# A minibinder interface with HypA

The target was the hydrogenase maturation factor HypA from Fretibacterium.

Target sequence: MHELALTESVNNAILGLCERAGWTRVRRIVLKVGGLRRANPELVAFAFSVVSRGTATEGAELSILSLPIVFRCRACGRDTGSESTAFVCPRCGSPDVELLSGLELSIDSMEVEGGGTSPEEDL

Starting minibinder sequence: PSAFERALMRLVDDLSRASYERLVRNLKELIREELDPEERRRKQHALRVMEVQWPKKLAEEAQ

Here is the predicted structure of the unmutated complex.
Amino acid sequence: MHELALTESVNNAILGLCERAGWTRVRRIVLKVGGLRRANPELVAFAFSVVSRGTATEGAELSILSLPIVFRCRACGRDTGSESTAFVCPRCGSPDVELLSGLELSIDSMEVEGGGTSPEEDL
Amino acid sequence: PSAFERALMRLVDDLSRASYERLVRNLKELIREELDPEERRRKQHALRVMEVQWPKKLAEEAQ
Repeated sequence: MHELALTESVNNAILGLCERAGWTRVRRIVLKVGGLRRANPELVAFAFSVVSRGTATEGAELSILSLPIVFRCRACGRDTGSESTAFVCPRCGSPDVELLSGLELSIDSMEVEGGGTSPEEDL
Repeated sequence: PSAFERALMRLVDDLSRASYERLVRNLKELIREELDPEERRRKQHALRVMEVQWPKKLAEEAQ
């Protein structure tokens, strides 16, 4: 995953929300980003500051919550944190594993101005 | 080089000329407007990495 493409996708999604809701400024954004996205948080924040120039997201504070990579083996039931992309359980060798976290890319919260009360409160 | 510098170099290698010129222009404007010396220095460093890497990319493409 290229950090620029990820950042542009996120910014476009936020700008779409602003357009529908009538929000004129975004003050703060908190992103959840899973470890399998392989995104450097510092580069994402840098790219965002440049990409957002001239838009409703310009100047917004960006915070990134990095989430771990966690697998569950369906054969032995063990949960394993992984820094590798192995597709098998390291304990029993089964390929029957379920990803529990690591692919997240979502907006955790936003602070906005304009358009009245924000609808992005966790519903 | 740091993890950030490596990632930034990789980003530069994937840019078109038009995208590179736009990002550099926007970054130079951000540097000019930055009042915090530490943040300005960090942006200036990023700019130097990009400006060093871009000619290397062009030289590789000429081969």

Every structure and every statement about binding here came from computation, not from experiment.

## Binder helices 2 and 1 around target Phe46

The first candidate carried Leu23Phe, in helix 2 of the binder. The starting design could not be placed reliably on the target, so the leucine had no contacts to assign. Predicted affinity rose sharply, and this candidate became the parent, the design on which further edits were made. Phe23 lay against target Leu4, Phe46, Ala47 and Val50. Its broad ring probably filled this nonpolar patch more completely than leucine could, giving the binder a definite seat.

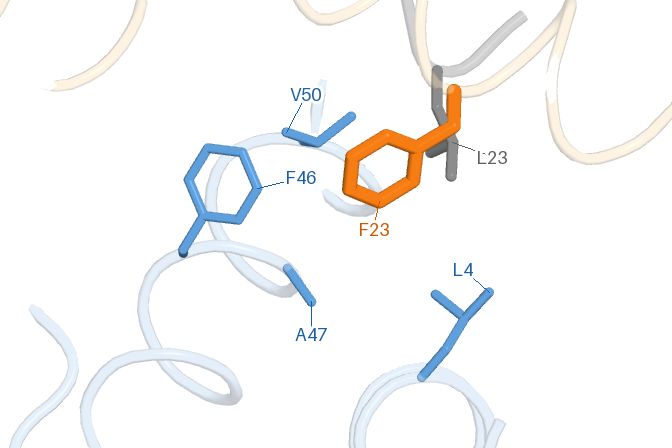
Leu23Phe beside target Leu4, Phe46, Ala47 and Val50, with the old side chain in gray, the new one in orange and target residues in blue. Only one of the repeated predictions is pictured each time, with dashes for its possible hydrogen bonds; some don't hold up in repeat predictions, and the text doesn't count them.

Phe23Ile exchanged that ring, with its contacts to target Leu4, Phe46, Ala47 and Val50, for a branched aliphatic side chain. Computed binding went far down, and the parent was kept. The binder no longer had a dependable position on the target, which suggested that this patch needed the size or flat shape of the ring as well as its hydrophobicity.

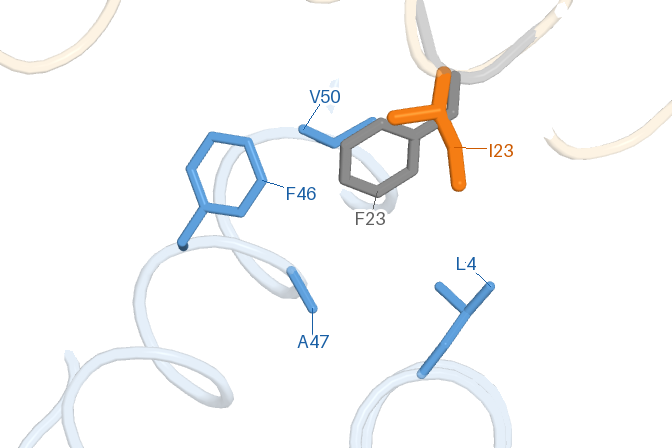
Phe23Ile with target Leu4, Phe46, Ala47 and Val50.

In helix 1, Phe4Met replaced a ring that rested on target Glu42, Leu43 and Phe46. Predicted affinity was much lower than the parent's. Methionine reached the same residues, although binder Ala7 lost its contact with target Asn40. The contacts at position 4 did not explain the drop, but a flexible chain may have steadied this end of the helix less well.

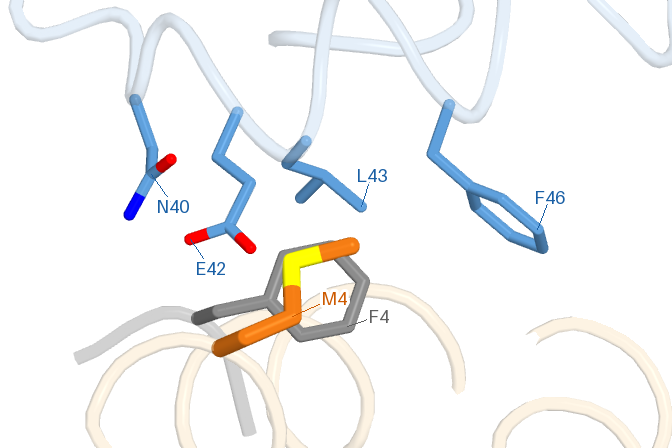
Phe4Met among target Asn40, Glu42, Leu43 and Phe46.

Glu29Arg reversed the charge of a helix 2 residue that lay against target Arg53. The predicted effect was negative. Arg29 still touched Arg53, bringing positive charges together, and binder Arg10 lost its salt bridge to target Glu3. Repulsion between the arginines was a likely cause, perhaps compounded by the missing bridge.

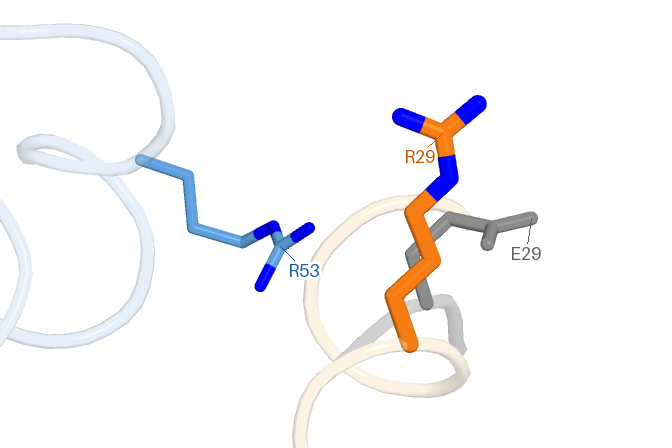
Glu29Arg next to target Arg53.

The next candidate, Leu27Phe, put a ring where a helix 2 leucine met target Phe46 and Val50. Predicted affinity fell steeply. No reliable bound arrangement emerged, so there were no new contacts to inspect. Possibly the space beside binder Phe23 matched the shape of leucine and could not take another rigid ring.

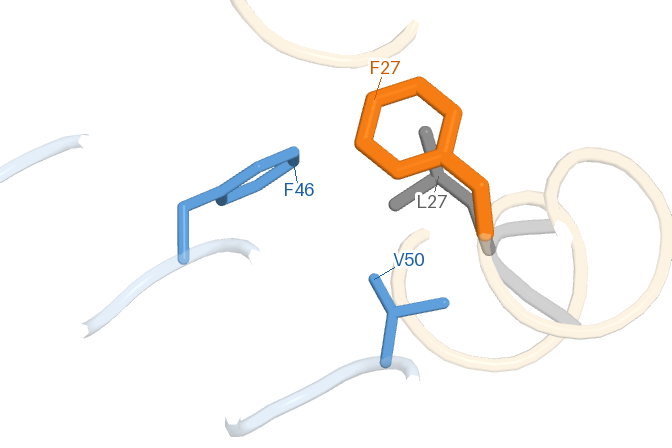
Leu27Phe with target Phe46 and Val50.

Phe23Arg introduced a long, charged side chain at the position that contacted target Leu4, Phe46, Ala47 and Val50. The predicted effect was strongly negative, and the binder's placement again became uncertain. Burying a guanidinium group means stripping water from it, and this nonpolar patch presumably offered nothing to repay that cost.

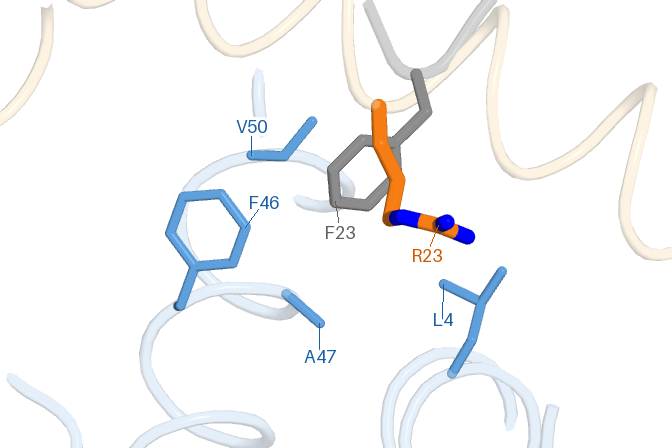
Phe23Arg laid onto the parent's pose, with target Leu4, Phe46, Ala47 and Val50.

## Helix 3 and the start of helix 1

Binder Ala46, in helix 3, touched target Phe46, and Ala46Ile enlarged its side chain. Computed binding went down by a wide margin. Ile46 touched the same target residue and no other, while binder Ala7 lost contact with target Leu43. Isoleucine branches right beside the backbone, and that shape may have shifted the binder's seating.

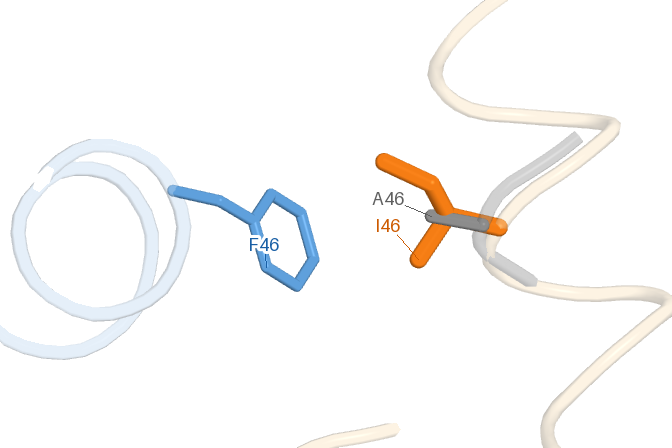
The binder edit Ala46Ile beside target Phe46.

Ala7Glu placed an acid in helix 1, where a methyl group had sat against target Asn40 and Leu43. This candidate had far lower predicted affinity than the parent. Glu7 kept neither contact, and its carboxylate lay close to target Glu3. The edit appeared to trade close packing for repulsion between negative charges.

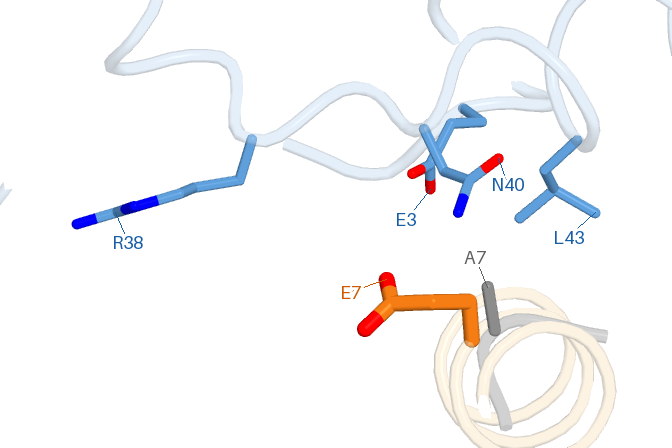
Ala7Glu with target Glu3, Arg38, Asn40 and Leu43.

Phe4Leu kept position 4 nonpolar but removed the ring that spanned target Glu42, Leu43 and Phe46. Predicted affinity fell a long way. Leu4 reached only Glu42, and elsewhere a salt bridge formed between binder Arg22 and target Glu8. In this parent, the loss of packing against both Leu43 and Phe46 seemed to outweigh the new charge pair.

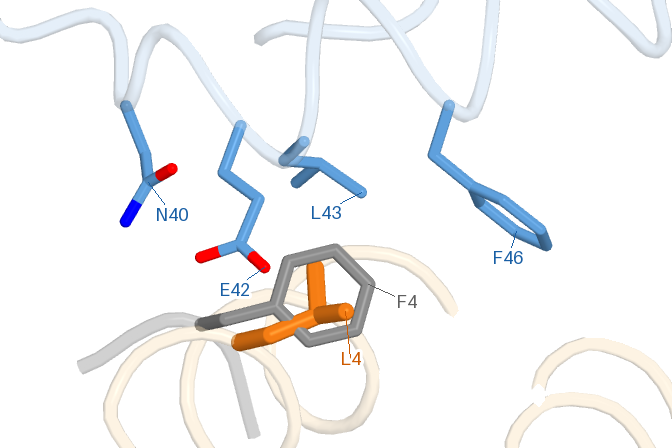
Phe4Leu with target Asn40, Glu42, Leu43 and Phe46.

## The binder loop and the nonpolar face

Leu15Met changed a residue in the loop between binder helices 1 and 2, where leucine touched target Met1. Computed binding went up, making Leu23Phe + Leu15Met the new parent. Met15 contacted target Leu4 instead of Met1. Its unbranched, flexible chain probably let it join the nonpolar cluster that binder Phe23 already formed with Leu4.

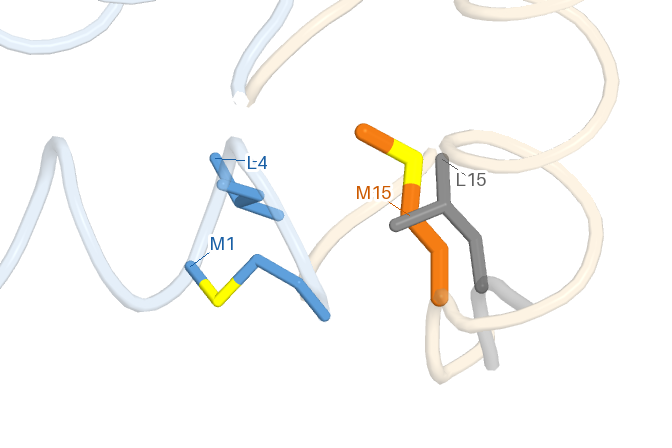
Leu15Met near target Met1 and Leu4.

Phe4Leu was then made in the Met15 parent, whose Phe4 still lay on target Glu42, Leu43 and Phe46. Predicted affinity was lower. This time leucine held both Glu42 and Leu43 and missed only Phe46. Keeping Leu43 may have been why the penalty was milder than before.

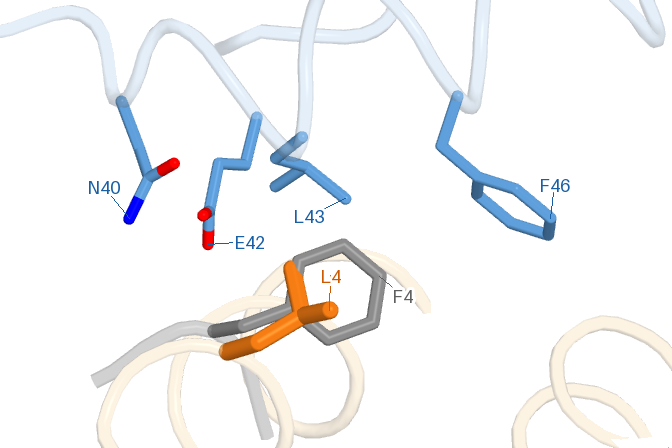
Phe4Leu in the Met15 parent, with target Asn40, Glu42, Leu43 and Phe46.

Ala46Tyr put a large aromatic side chain on helix 3, in place of the alanine that touched target Phe46. Computed binding was essentially unchanged, and the edit was not carried forward. Tyr46 kept that contact, but binder Ala7 came away from target Asn40 and Leu43, and binder Leu8 from target Leu43. The ring may have made up for those losses. Since tyrosine was tolerated, size alone could not account for the earlier isoleucine result.

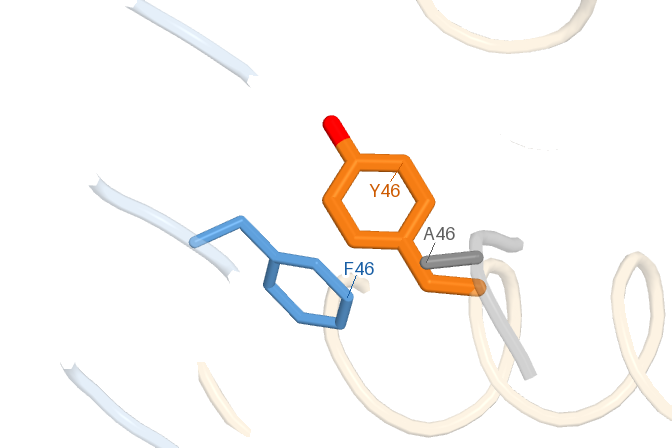
The binder edit Ala46Tyr beside target Phe46.

Leu27Ile swapped the helix 2 leucine on target Phe46 and Val50 for its isomer. The predicted effect was large and negative. Ile27 touched both of the same residues, so the contacts offered no explanation. Moving the branch toward the backbone may have spoiled the fit or weakened the helix, and together with Leu27Phe the result pointed to a position sensitive to shape.

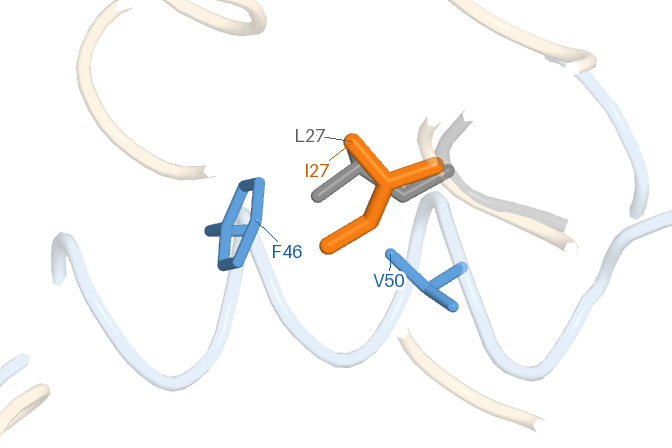
Leu27Ile against target Phe46 and Val50.

With Phe4Tyr, a hydroxyl was added to the ring that met target Glu42, Leu43 and Phe46. Predicted affinity fell. Tyr4 retained Glu42 and Leu43 but not Phe46, and binder Ala7 no longer touched target Asn40. Accommodating the polar hydroxyl probably moved the ring, so aromatic character alone did not reproduce the fit of phenylalanine.

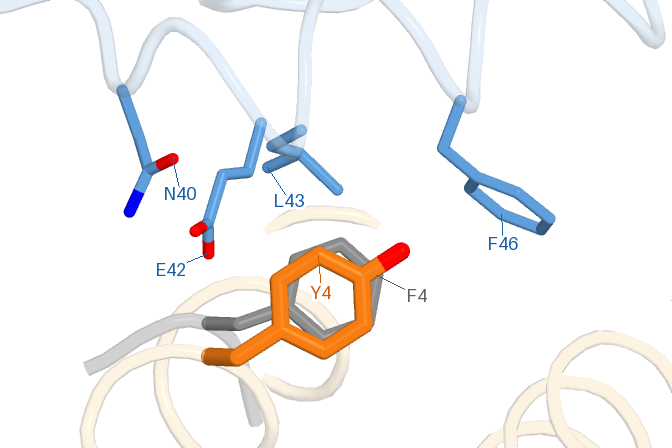
Phe4Tyr among target Asn40, Glu42, Leu43 and Phe46.

Phe4Asn set a small amide in place of the same ring on target Glu42, Leu43 and Phe46. Computed binding went down sharply. Asn4 only grazed target Asn40 and Glu42, and binder Ala7 lost target Asn40 and Leu43. Binder Asn26 gained a hydrogen bond to the backbone of target Val50, but this apparently could not replace the nonpolar packing lost along helix 1.

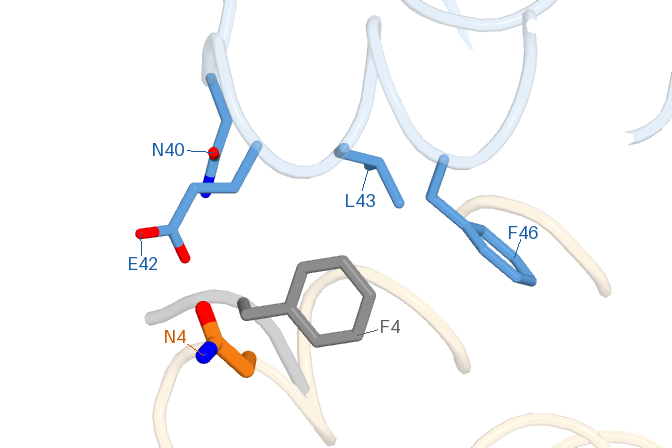
Phe4Asn with target Asn40, Glu42, Leu43 and Phe46.

## The target's N terminus and the interface edges

Leu11Ser set a small polar residue in helix 1, where leucine had rested on target Leu4 and Leu43. Predicted affinity rose, and the candidate became the parent. Ser11 still touched Leu4, and it formed hydrogen bonds to the backbone of target Glu3 and Leu4 and to the Glu3 side chain.

Nearby, binder Leu8 gained contact with target Leu4, binder Arg10 met target His2, and binder Asp14 hydrogen bonded to the His2 backbone. In exchange, binder Ala7, Leu8 and Asn26 lost their contacts with target Leu43, Phe46 and Arg53, respectively. Backbone groups in the first turn of a helix often lack partners. Serine probably supplied one to the target's first helix, while its small size let the neighboring binder residues draw closer.

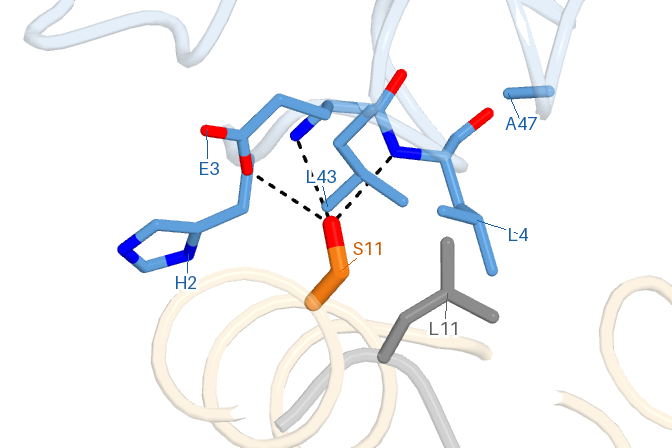
Leu11Ser with target His2, Glu3, Leu4, Leu43 and Ala47.

In helix 2, Asn26Trp replaced an amide that hydrogen bonded to the backbone of target Val50. Predicted affinity was far lower. Trp26 lay against target Glu8, Val50 and Val51 without that bond. Binder Ala7 regained target Leu43, and binder Glu29 formed a salt bridge with target Arg53. However, the hydrogen bonds from binder Asp14 to target His2 and from binder Ser19 to target Glu8 disappeared, as did the contact of binder Met50 with target Leu4. The bulky indole seemed to add packing at the expense of more valuable polar interactions.

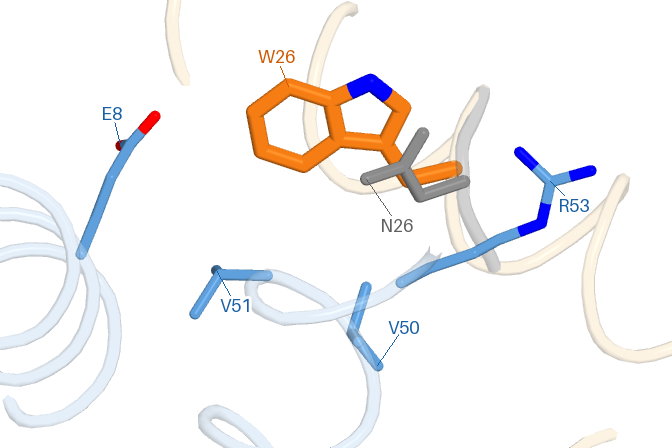
Asn26Trp with target Glu8, Val50, Val51 and Arg53.

Phe4Leu was also made in the Ser11 parent, where the ring again touched target Glu42, Leu43 and Phe46. The predicted effect was roughly neutral, and the parent kept its phenylalanine. Leu4 contacted Glu42 and Leu43, while binder Ala7 lost target Asn40 and Ser11 lost its bond to the target Glu3 side chain. The same leucine contacts had come with a penalty in the previous parent, so the backbone hydrogen bonds at the target's N terminus may have made helix 1 less dependent on the ring.

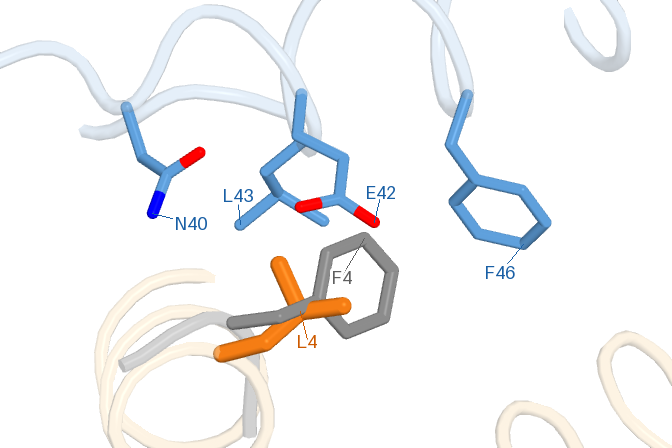
Phe4Leu in the Ser11 parent, with target Asn40, Glu42, Leu43 and Phe46.

Leu30Glu brought an acid to a helix 2 position that lay against target Val50 and Arg53. Predicted affinity stayed about level, and the parent was retained. Glu30 gave up Val50, stayed against Arg53 and formed a salt bridge with it, but also came near target Glu58. The attraction was plausibly offset by the lost packing and the neighboring negative charge.

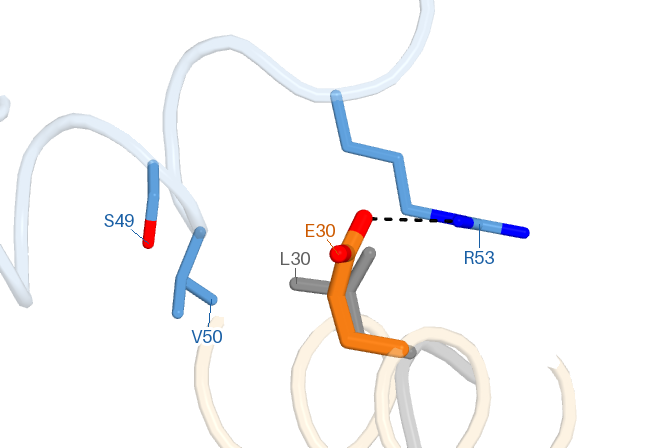
Leu30Glu beside target Ser49, Val50 and Arg53.

## The whole interface

The best design overall carried Leu11Ser + Leu15Met + Leu23Phe. Its interface was modelled with confidence, and its predicted affinity was far higher than that of the starting design.

Final sequence: PSAFERALMRSVDDMSRASYERFVRNLKELIREELDPEERRRKQHALRVMEVQWPKKLAEEAQ

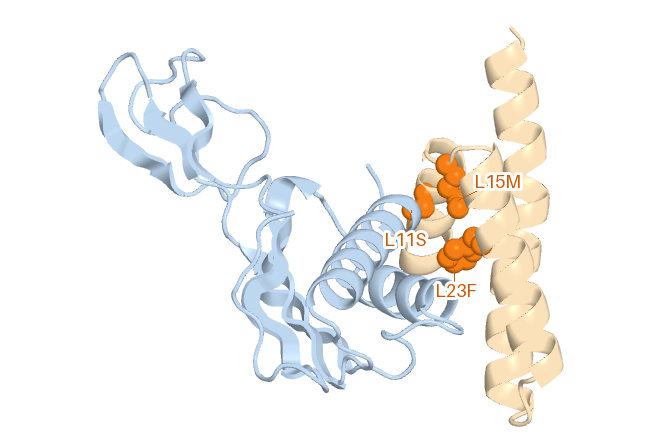
The final complex, with the target in pale blue, the binder in pale orange and the side chains that differ from the start as orange spheres.

The predictions favored a closely fitted nonpolar center. Binder Phe23 covered target Leu4, Phe46, Ala47, Val50 and Val51, with binder Leu27 beside it on Phe46 and Val50, and neither position tolerated the alternatives tried. Methionine was preferred to leucine at binder position 15, where it reached target Leu4. At binder position 4, phenylalanine was the most dependable partner for target Glu42, Leu43 and Phe46, and leucine matched it only once Ser11 was present.

Around that center, the predictions favored small polar side chains able to bond to the target's backbone: binder Ser11 at target Glu3 and Leu4, and binder Asn26 at target Val50. The final model also paired binder Asp14 with target His2, binder Ser19 and Arg22 with target Glu8, and binder Glu33 with target Arg53, although no edit tested those positions. Binder position 30 accepted leucine or glutamate, and position 46 alanine or tyrosine.

The predictions argued against a charge at binder position 23, an acid at position 7 near target Glu3, and a base at position 29 near target Arg53. They also disfavored isoleucine at binder positions 23, 27 and 46, and bulky rings at 26 and 27. Computed binding was highest when well-fitted nonpolar side chains covered the target's Leu4, Phe46 and Val50 patch and left room for hydrogen bonds along its edges.